# Mutating a helical minibinder against a DUF177 protein

The target is a DUF177 domain-containing protein from Actinomycetes, possibly a single domain of it: MITPNPKFILSLSELKRHPGEKIDVDLLFPLNERIGIDIIGVEIGSEFSILGRVEAVSTGALLTVEIEADATGECVRCLDPIRLEIFATVQELFHFEPPADLEEDDDLPLLVSDDQIDILAPIVDAICLDLPLAPHCSESCLGLCPECGERLTDGAHAHEAIDPRWSALGNLLDFPKKE

The starting binder has 63 residues: NEEERRALQSAAARYEMMYRYAERRAAEAKRMGLPLPLLRLYQDFFFRYRQKFNIREDILRAM

The predicted pose of the binder on its target:
Amino acid sequence: MITPNPKFILSLSELKRHPGEKIDVDLLFPLNERIGIDIIGVEIGSEFSILGRVEAVSTGALLTVEIEADATGECVRCLDPIRLEIFATVQELFHFEPPADLEEDDDLPLLVSDDQIDILAPIVDAICLDLPLAPHCSESCLGLCPECGERLTDGAHAHEAIDPRWSALGNLLDFPKKE
Amino acid sequence: NEEERRALQSAAARYEMMYRYAERRAAEAKRMGLPLPLLRLYQDFFFRYRQKFNIREDILRAM
Repeated sequence: MITPNPKFILSLSELKRHPGEKIDVDLLFPLNERIGIDIIGVEIGSEFSILGRVEAVSTGALLTVEIEADATGECVRCLDPIRLEIFATVQELFHFEPPADLEEDDDLPLLVSDDQIDILAPIVDAICLDLPLAPHCSESCLGLCPECGERLTDGAHAHEAIDPRWSALGNLLDFPKKE
Repeated sequence: NEEERRALQSAAARYEMMYRYAERRAAEAKRMGLPLPLLRLYQDFFFRYRQKFNIREDILRAM
């Protein structure tokens, strides 16, 4: 069974349960479990910031926070390590009681339990959806030459044996790298 | 009340944005030939957030 991560448990004991009441969320801590997708993510030990509020509504507690963290991974074009800043928004309702209209096969919504909410799952969702599927080290990364496998750093890449106008036949084949 | 309705409407709009974005991400992952676990991740996001959106719309309709 999955054990709750205490860094992501918020107490609502100070939240009055009248609609419109609010409490602030202002958390900063080193992450203690990886959040991301296989190719890019926020690693353990990274500074993790959660800033926003929890608001009382009639049916539950509405979390509205912004997440700031650094994600690391590899450029899909040239495989260099990359770092990018994550700015993800989470808005999620934690119900005081299960909705009455749930069918037996429906997933249960997130709930308030013991005047607490576990905010990890919606944060993981927001970060994973915000992360790029094809991260690049820069917008100008040209990647690797399909003919020799060398990095395309200047936009120009000479091959001694082939006139560029005839390279259409060679684009389907690897050519021996001179260097 | 009006503030509560606006807050719930904002959350519903965000759920809709998330499941539509997840759908595009799943289609993109399939087109790019990315690993099956990543495709299933975005498909799971789509179904979960679509359910969250539908539940929120039902609450708003009852108000």

The site combines strands carrying target Thr89 to Leu93, a helix carrying Asp125, Cys128 and Leu129, and loops around Ser58, Asp107 and Leu133. The binder's first helix runs from target Ser58 across the strands to Leu133, and its second returns past target Asp125 toward Glu92.

All structures and binding outcomes here are computed predictions, and none comes from an experiment. Each round is compared with the parent, meaning the best design up to that point.

## Round 1: Arg14 to Tyr

Binder Arg14, in the first helix, rests against target Thr89 and hydrogen bonds to its backbone. With Tyr in its place, predicted affinity rises sharply, and the variant becomes the parent.

Tyr14 keeps the hydrogen bond and lies along target Thr89, Val90 and Gln91. The likely advantage is that a flat ring covers more of the strand than a flexible, charged chain does.

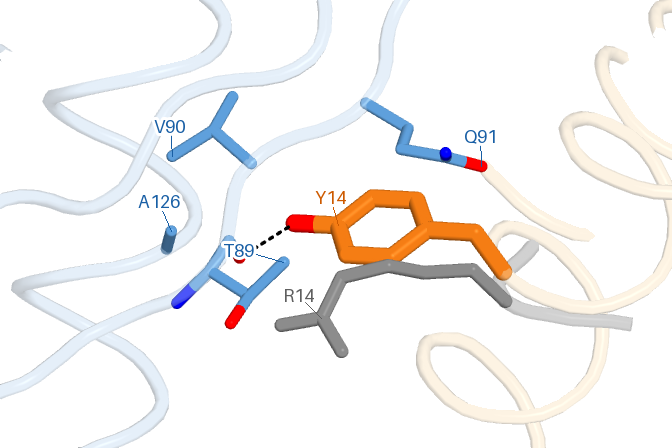
Binder Arg14 (gray) to Tyr (orange), with target Thr89, Val90, Gln91 and Ala126 in blue. Only one of the repeated predictions is pictured each time, with dashes for its possible hydrogen bonds; the description keeps to bonds found in a majority of the models.

## Round 2: Leu8 to Phe

Leu8, on the binder's first helix, makes a hydrophobic contact with target Leu93. Changing it to Phe is predicted to be very harmful, so Leu stays.

The ring leaves target Leu93 and only grazes Thr59. Binder Arg56 also loses its links to target Glu92 and the Leu93 backbone. Phe probably fits this space poorly enough to disturb the neighboring helix.

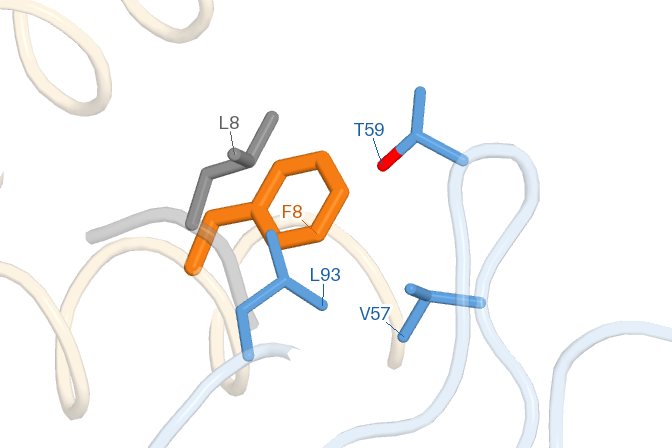
Binder Leu8 to Phe, beside target Val57, Thr59 and Leu93.

## Round 3: Ser10 to Leu

Binder Ser10, a first-helix residue that hydrogen bonds to target Gln91, becomes Leu. Predicted affinity falls steeply, and the parent is kept.

The variant cannot be placed reliably on the target, so its contacts are unknown. Leu has no hydroxyl to offer, which may explain part of the loss.

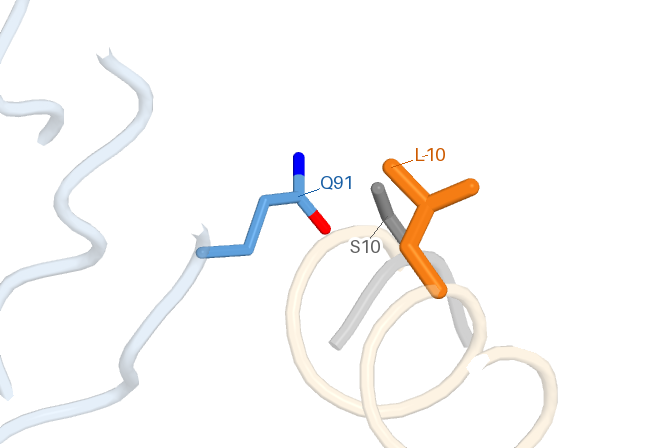
Binder Ser10 to Leu near target Gln91, with the variant superimposed on the parent's pose.

## Round 4: Ser10 to Ala

Ala at binder position 10 keeps the side chain small but removes the hydroxyl that meets target Gln91. The mutation is predicted to be harmful and is dropped.

Ala10 hardly reaches target Gln91, and binder Arg56 loses its bonds to target Glu92 and Leu93. Since no bulk is added, the hydroxyl itself appears to matter.

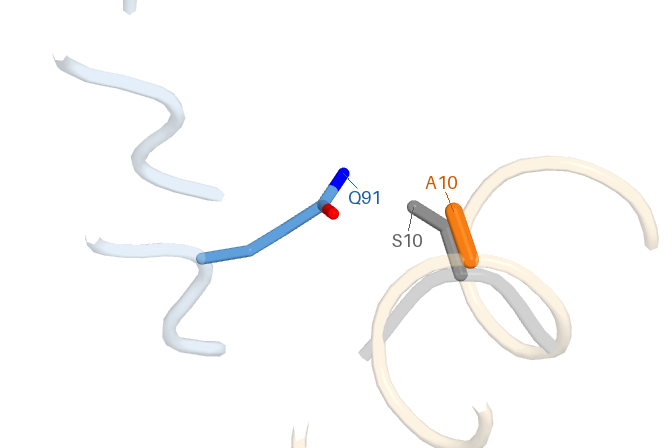
Binder Ser10 to Ala, next to target Gln91.

## Round 5: Tyr21 to Ala

Farther along the first helix, binder Tyr21 leans on target Leu129. Trimming it to Ala is predicted to be helpful, and Ala21 is carried forward.

The new residue has no lasting contact with the target, so the contacts do not explain the gain. Perhaps the rigid ring is an awkward fit here.

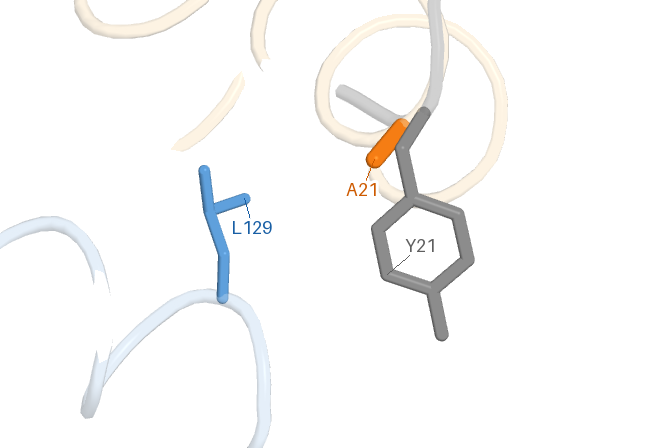
Binder Tyr21 to Ala, with target Leu129.

## Round 6: Phe47 to Arg

Phe47, in the binder's second helix, has no consistent partner on the target. When it becomes Arg, predicted affinity falls, and Phe is retained.

Arg47 does form a salt bridge with target Asp107. Among other shifts, however, binder Glu3 loses target Pro19 and binder Glu4 loses target Thr59. A salt bridge competing with water may be worth too little to offset that rearrangement.

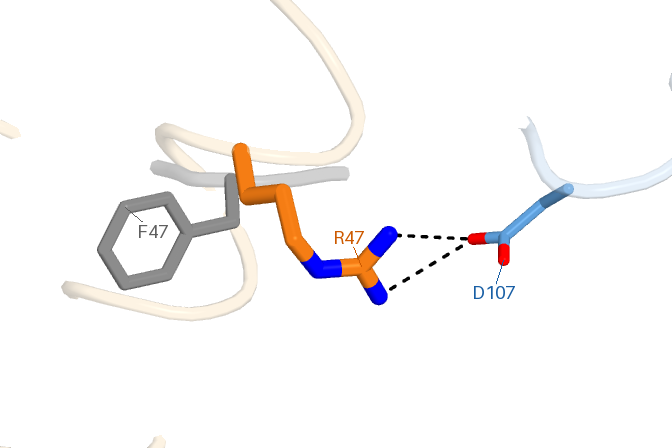
Binder Phe47 to Arg, with target Asp107.

## Round 7: Ser10 to His

This mutation swaps binder Ser10, the hydrogen-bond partner of target Gln91, for the larger polar His. It is predicted to be harmful, leaving the parent unchanged.

His10 sits against target Gln91 without bonding to it, and binder Arg56 lets go of the target Leu93 backbone. Polarity alone seems insufficient, and the short reach of Ser probably matters too.

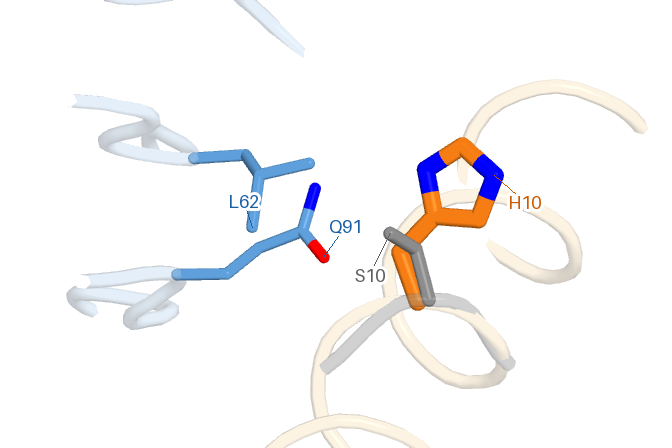
Binder Ser10 to His, near target Leu62 and Gln91.

## Round 8: Ala21 to Met, Arg25 to Lys and Phe45 to Met

Binder Ala21 makes no stable target contact. Binder Arg25, a turn away, hydrogen bonds to the target backbone at Leu129, Asp130 and Leu131 and lies against Leu129 and Leu133. On the second helix, binder Phe45 covers target Asp125, Cys128 and Leu129. With Met, Lys and Met at these respective positions, predicted affinity rises, and all three enter the parent.

Met21 reaches target Leu129. Lys25 keeps the Arg contacts except target Asp130, and Met45 keeps target Asp125 and Leu129. Binder Met32 now meets target Leu133 and Ala134, while binder Tyr42 bonds to the target Cys128 backbone. Flexible side chains may settle better around this patch, but no single mutation can be credited.

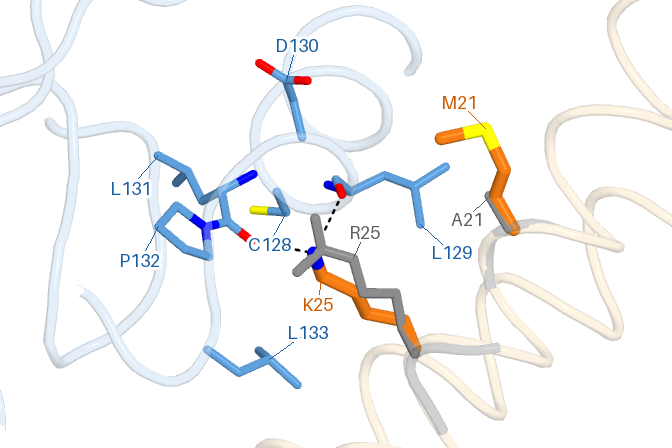
Binder Arg25 to Lys and Ala21 to Met, alongside target Cys128 through Leu133.

## Round 9: Ser10 to Tyr, Gln51 to His and Lys52 to Tyr

Binder Ser10 bonds to target Gln91. In the second helix, binder Gln51 bonds to target Asp106 and the Asp107 backbone, and binder Lys52 pairs with target Glu92. Substituting Tyr, His and Tyr respectively is predicted to be harmful, and none is kept.

Tyr10 and His51 touch target Gln91 and Asp106, respectively, without hydrogen bonds, and Tyr52 only skims target Glu92, Leu108 and Pro109. Trading polar bonds for loose ring contacts is a plausible cause, though the blame cannot be divided.

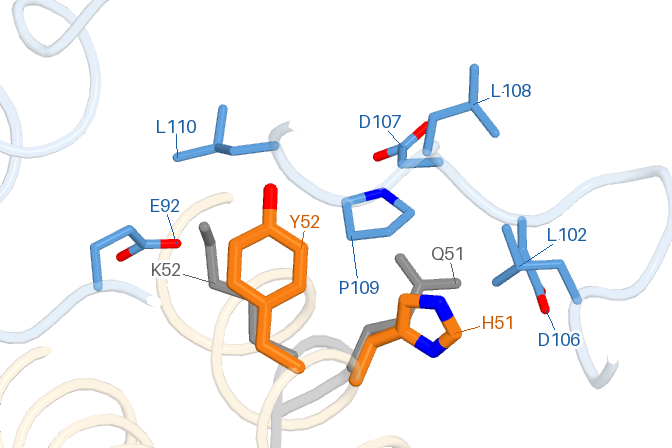
Binder Gln51 to His and Lys52 to Tyr, with target Glu92, Leu102 and Asp106 through Leu110.

## Round 10: Glu4 to Asp, Ala7 to Tyr and Leu38 to Phe

Early in the first helix, binder Glu4 hydrogen bonds to target Ser58 and Thr59, and both it and binder Ala7 touch target Val57. Binder Leu38, in the second helix, contacts target Ile37 and Leu133. Predicted affinity falls when they become Asp, Tyr and Phe, so the parent stands.

Tyr7 adds target Glu55 and Leu62, and Phe38 adds target Ile39. The shorter Asp4 holds only target Ser58, however, and binder Leu8 loses target Leu93. Those losses may outweigh the added contacts, although the mutations are not tested separately.

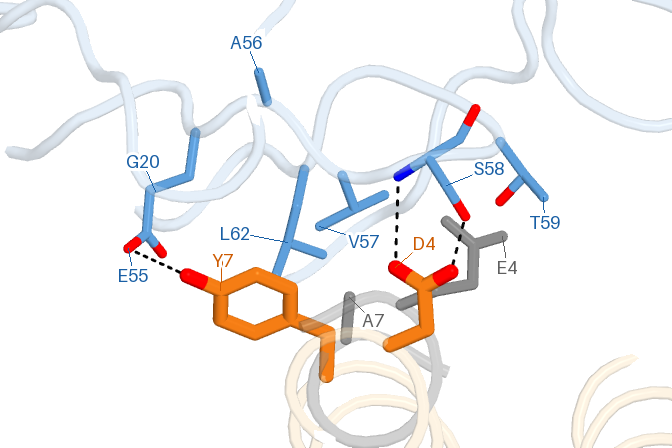
Binder Glu4 to Asp and Ala7 to Tyr, with target Glu55 through Thr59 and Leu62.

## Round 11: Gln51 to Ala

Binder Gln51, which bonds to the target's acidic loop at Asp106 and Asp107, is cut back to Ala. Predicted affinity is essentially unchanged, and the parent keeps Gln.

Ala51 no longer engages the loop, while binder Arg56 gains a salt bridge to target Glu92. Either the loop bonds are worth little or the new pairing compensates.

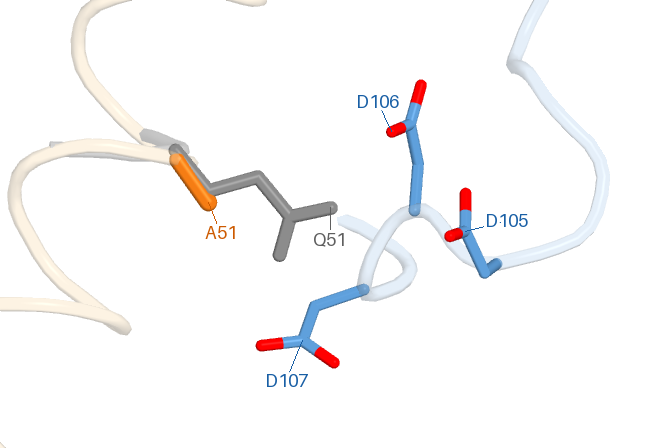
Binder Gln51 to Ala, beside target Asp105, Asp106 and Asp107.

## Round 12: Met45 to Ala

Binder Met45 lies against target Asp125 and Leu129. Shortening it to Ala is predicted to be harmful, so Met remains.

Ala45 reaches neither residue, and binder Leu8, Tyr42 and Arg56 also lose contacts. Both Phe and Met span this gap, suggesting that the position needs a sizable hydrophobic side chain.

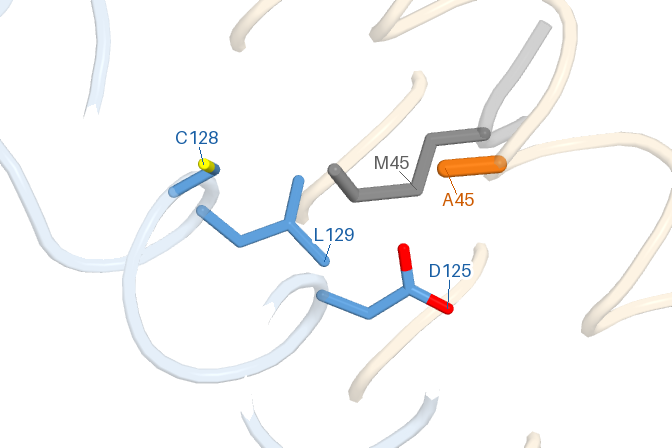
Binder Met45 to Ala, with target Asp125, Cys128 and Leu129.

## Round 13: Ser10 to Val, Tyr15 to Arg and Ala22 to Val

On the binder's first helix, Ser10 bonds to target Gln91, Tyr15 bonds to target Glu92 and the Leu93 backbone, and Ala22 just brushes target Leu129. With Val, Arg and Val in their places, predicted affinity falls a long way, and the set is discarded.

Val10 touches target Gln91 without a hydrogen bond, and Val22 rests on target Leu129. Arg15 forms a salt bridge with target Glu92 but gives up the ring contact and backbone bond. A poorer hold on the strand is the likely cost, with each mutation's share unknown.

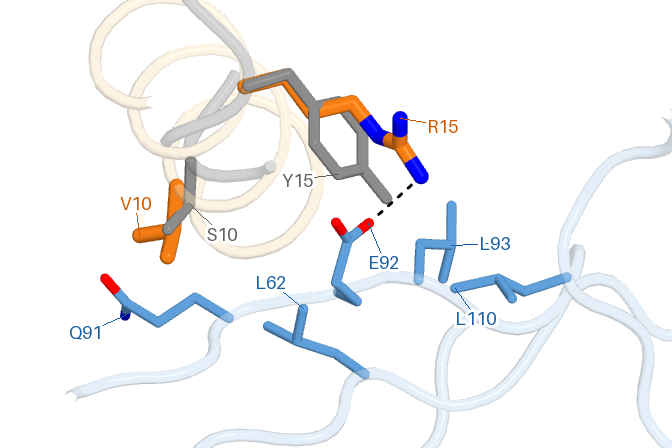
Binder Tyr15 to Arg and Ser10 to Val, with target Leu62, Gln91, Glu92, Leu93 and Leu110.

## Round 14: Asn1 to Gly

The binder's first residue, Asn1, hydrogen bonds to target Ser58. Replacing it with Gly is predicted to be harmless but brings no gain, so Asn stays.

Gly1 makes no persistent contact, and binder Met32 loses target Ala134. Chain ends are often mobile, which may be why this bond counts for little.

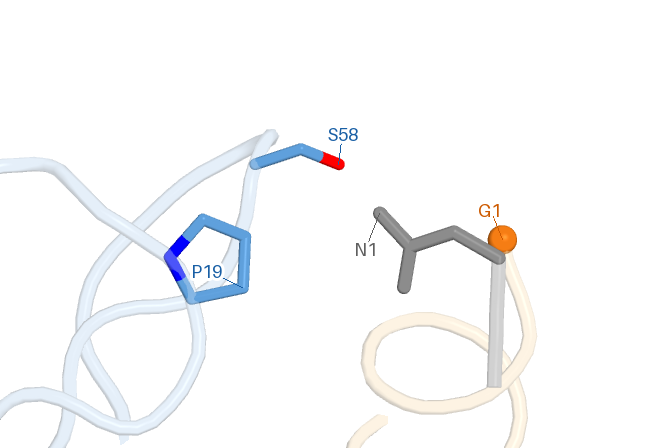
Binder Asn1 to Gly, near target Pro19 and Ser58.

## Round 15: Lys25 to His

Binder Lys25 bonds to the target backbone at Leu129 and Leu131 and lies against Leu129 and Leu133. Predicted affinity falls with His here, and Lys is retained.

His25 keeps the nonpolar contacts but misses target Leu131. Farther away, binder Glu4 loses target Thr59, and binder Asp58 approaches the like-charged target Asp101. A long, positive donor such as Lys or Arg probably suits these backbone carbonyls better.

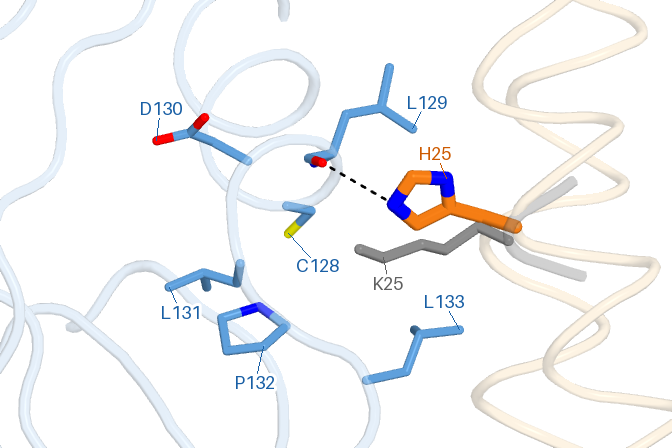
Binder Lys25 to His, alongside target Cys128 through Leu133.

## Round 16: Ala11 to Asn

Binder Ala11, in the first helix, has only glancing contact with target Leu62, Gln91 and Leu93. Mutation to Asn leaves predicted affinity about level, and it is not adopted.

Asn11 settles against target Leu62 and hydrogen bonds with Gln91, but binder Glu3 and Glu4 lose target Pro19 and Thr59, respectively. The gains and losses may simply cancel.

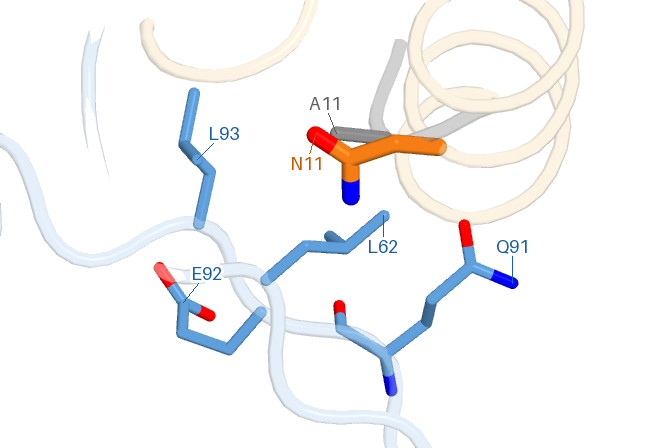
Binder Ala11 to Asn, with target Leu62, Gln91, Glu92 and Leu93.

## The best design and what the predictions favor

The best design is the round 8 variant: NEEERRALQSAAAYYEMMYRMAERKAAEAKRMGLPLPLLRLYQDMFFRYRQKFNIREDILRAM

Relative to the start, it carries Arg14 to Tyr, Tyr21 to Met, Arg25 to Lys and Phe45 to Met, and its predicted affinity is much higher.

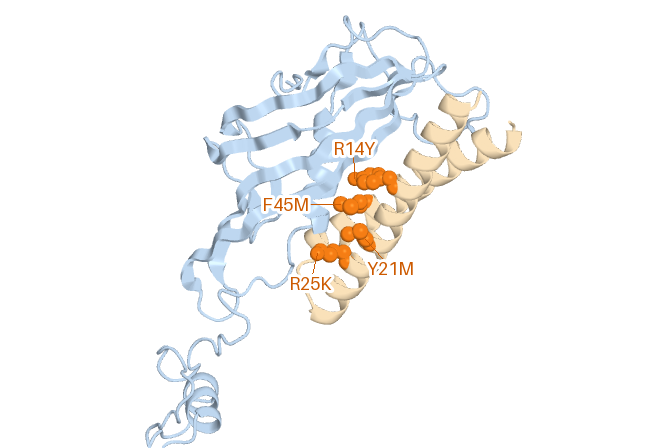
The final complex, with the target pale blue, the binder pale orange and side chains that differ from the start as orange spheres.

Along the target strand from Thr89 to Leu93, the predictions favor close fit combined with hydrogen bonds. On the binder, that means Tyr at 14, Ser at 10 and Leu rather than Phe at 8. Binder Tyr15 and Lys52 at target Glu92, and binder Glu4 at the target's Ser58 loop, also look worth keeping, though they are changed only in combinations.

Around target Asp125 to Leu133, the predictions favor a substantial hydrophobic residue such as Met at binder position 45 and a long, positive donor at 25. Position 21 fares better with Ala than Tyr, and holds Met in the best combination. Binder Tyr42, Arg48 and Tyr49 also contact this region, but their importance is untested.

Binder positions 1, 11 and 51 tolerate the single mutations tried. The changes to avoid are replacing Ser10, hollowing out position 45, and placing Phe at 8, His at 25 or Arg at 47. An extra contact or salt bridge does not by itself raise predicted affinity, so check what the rest of the interface gives up for it.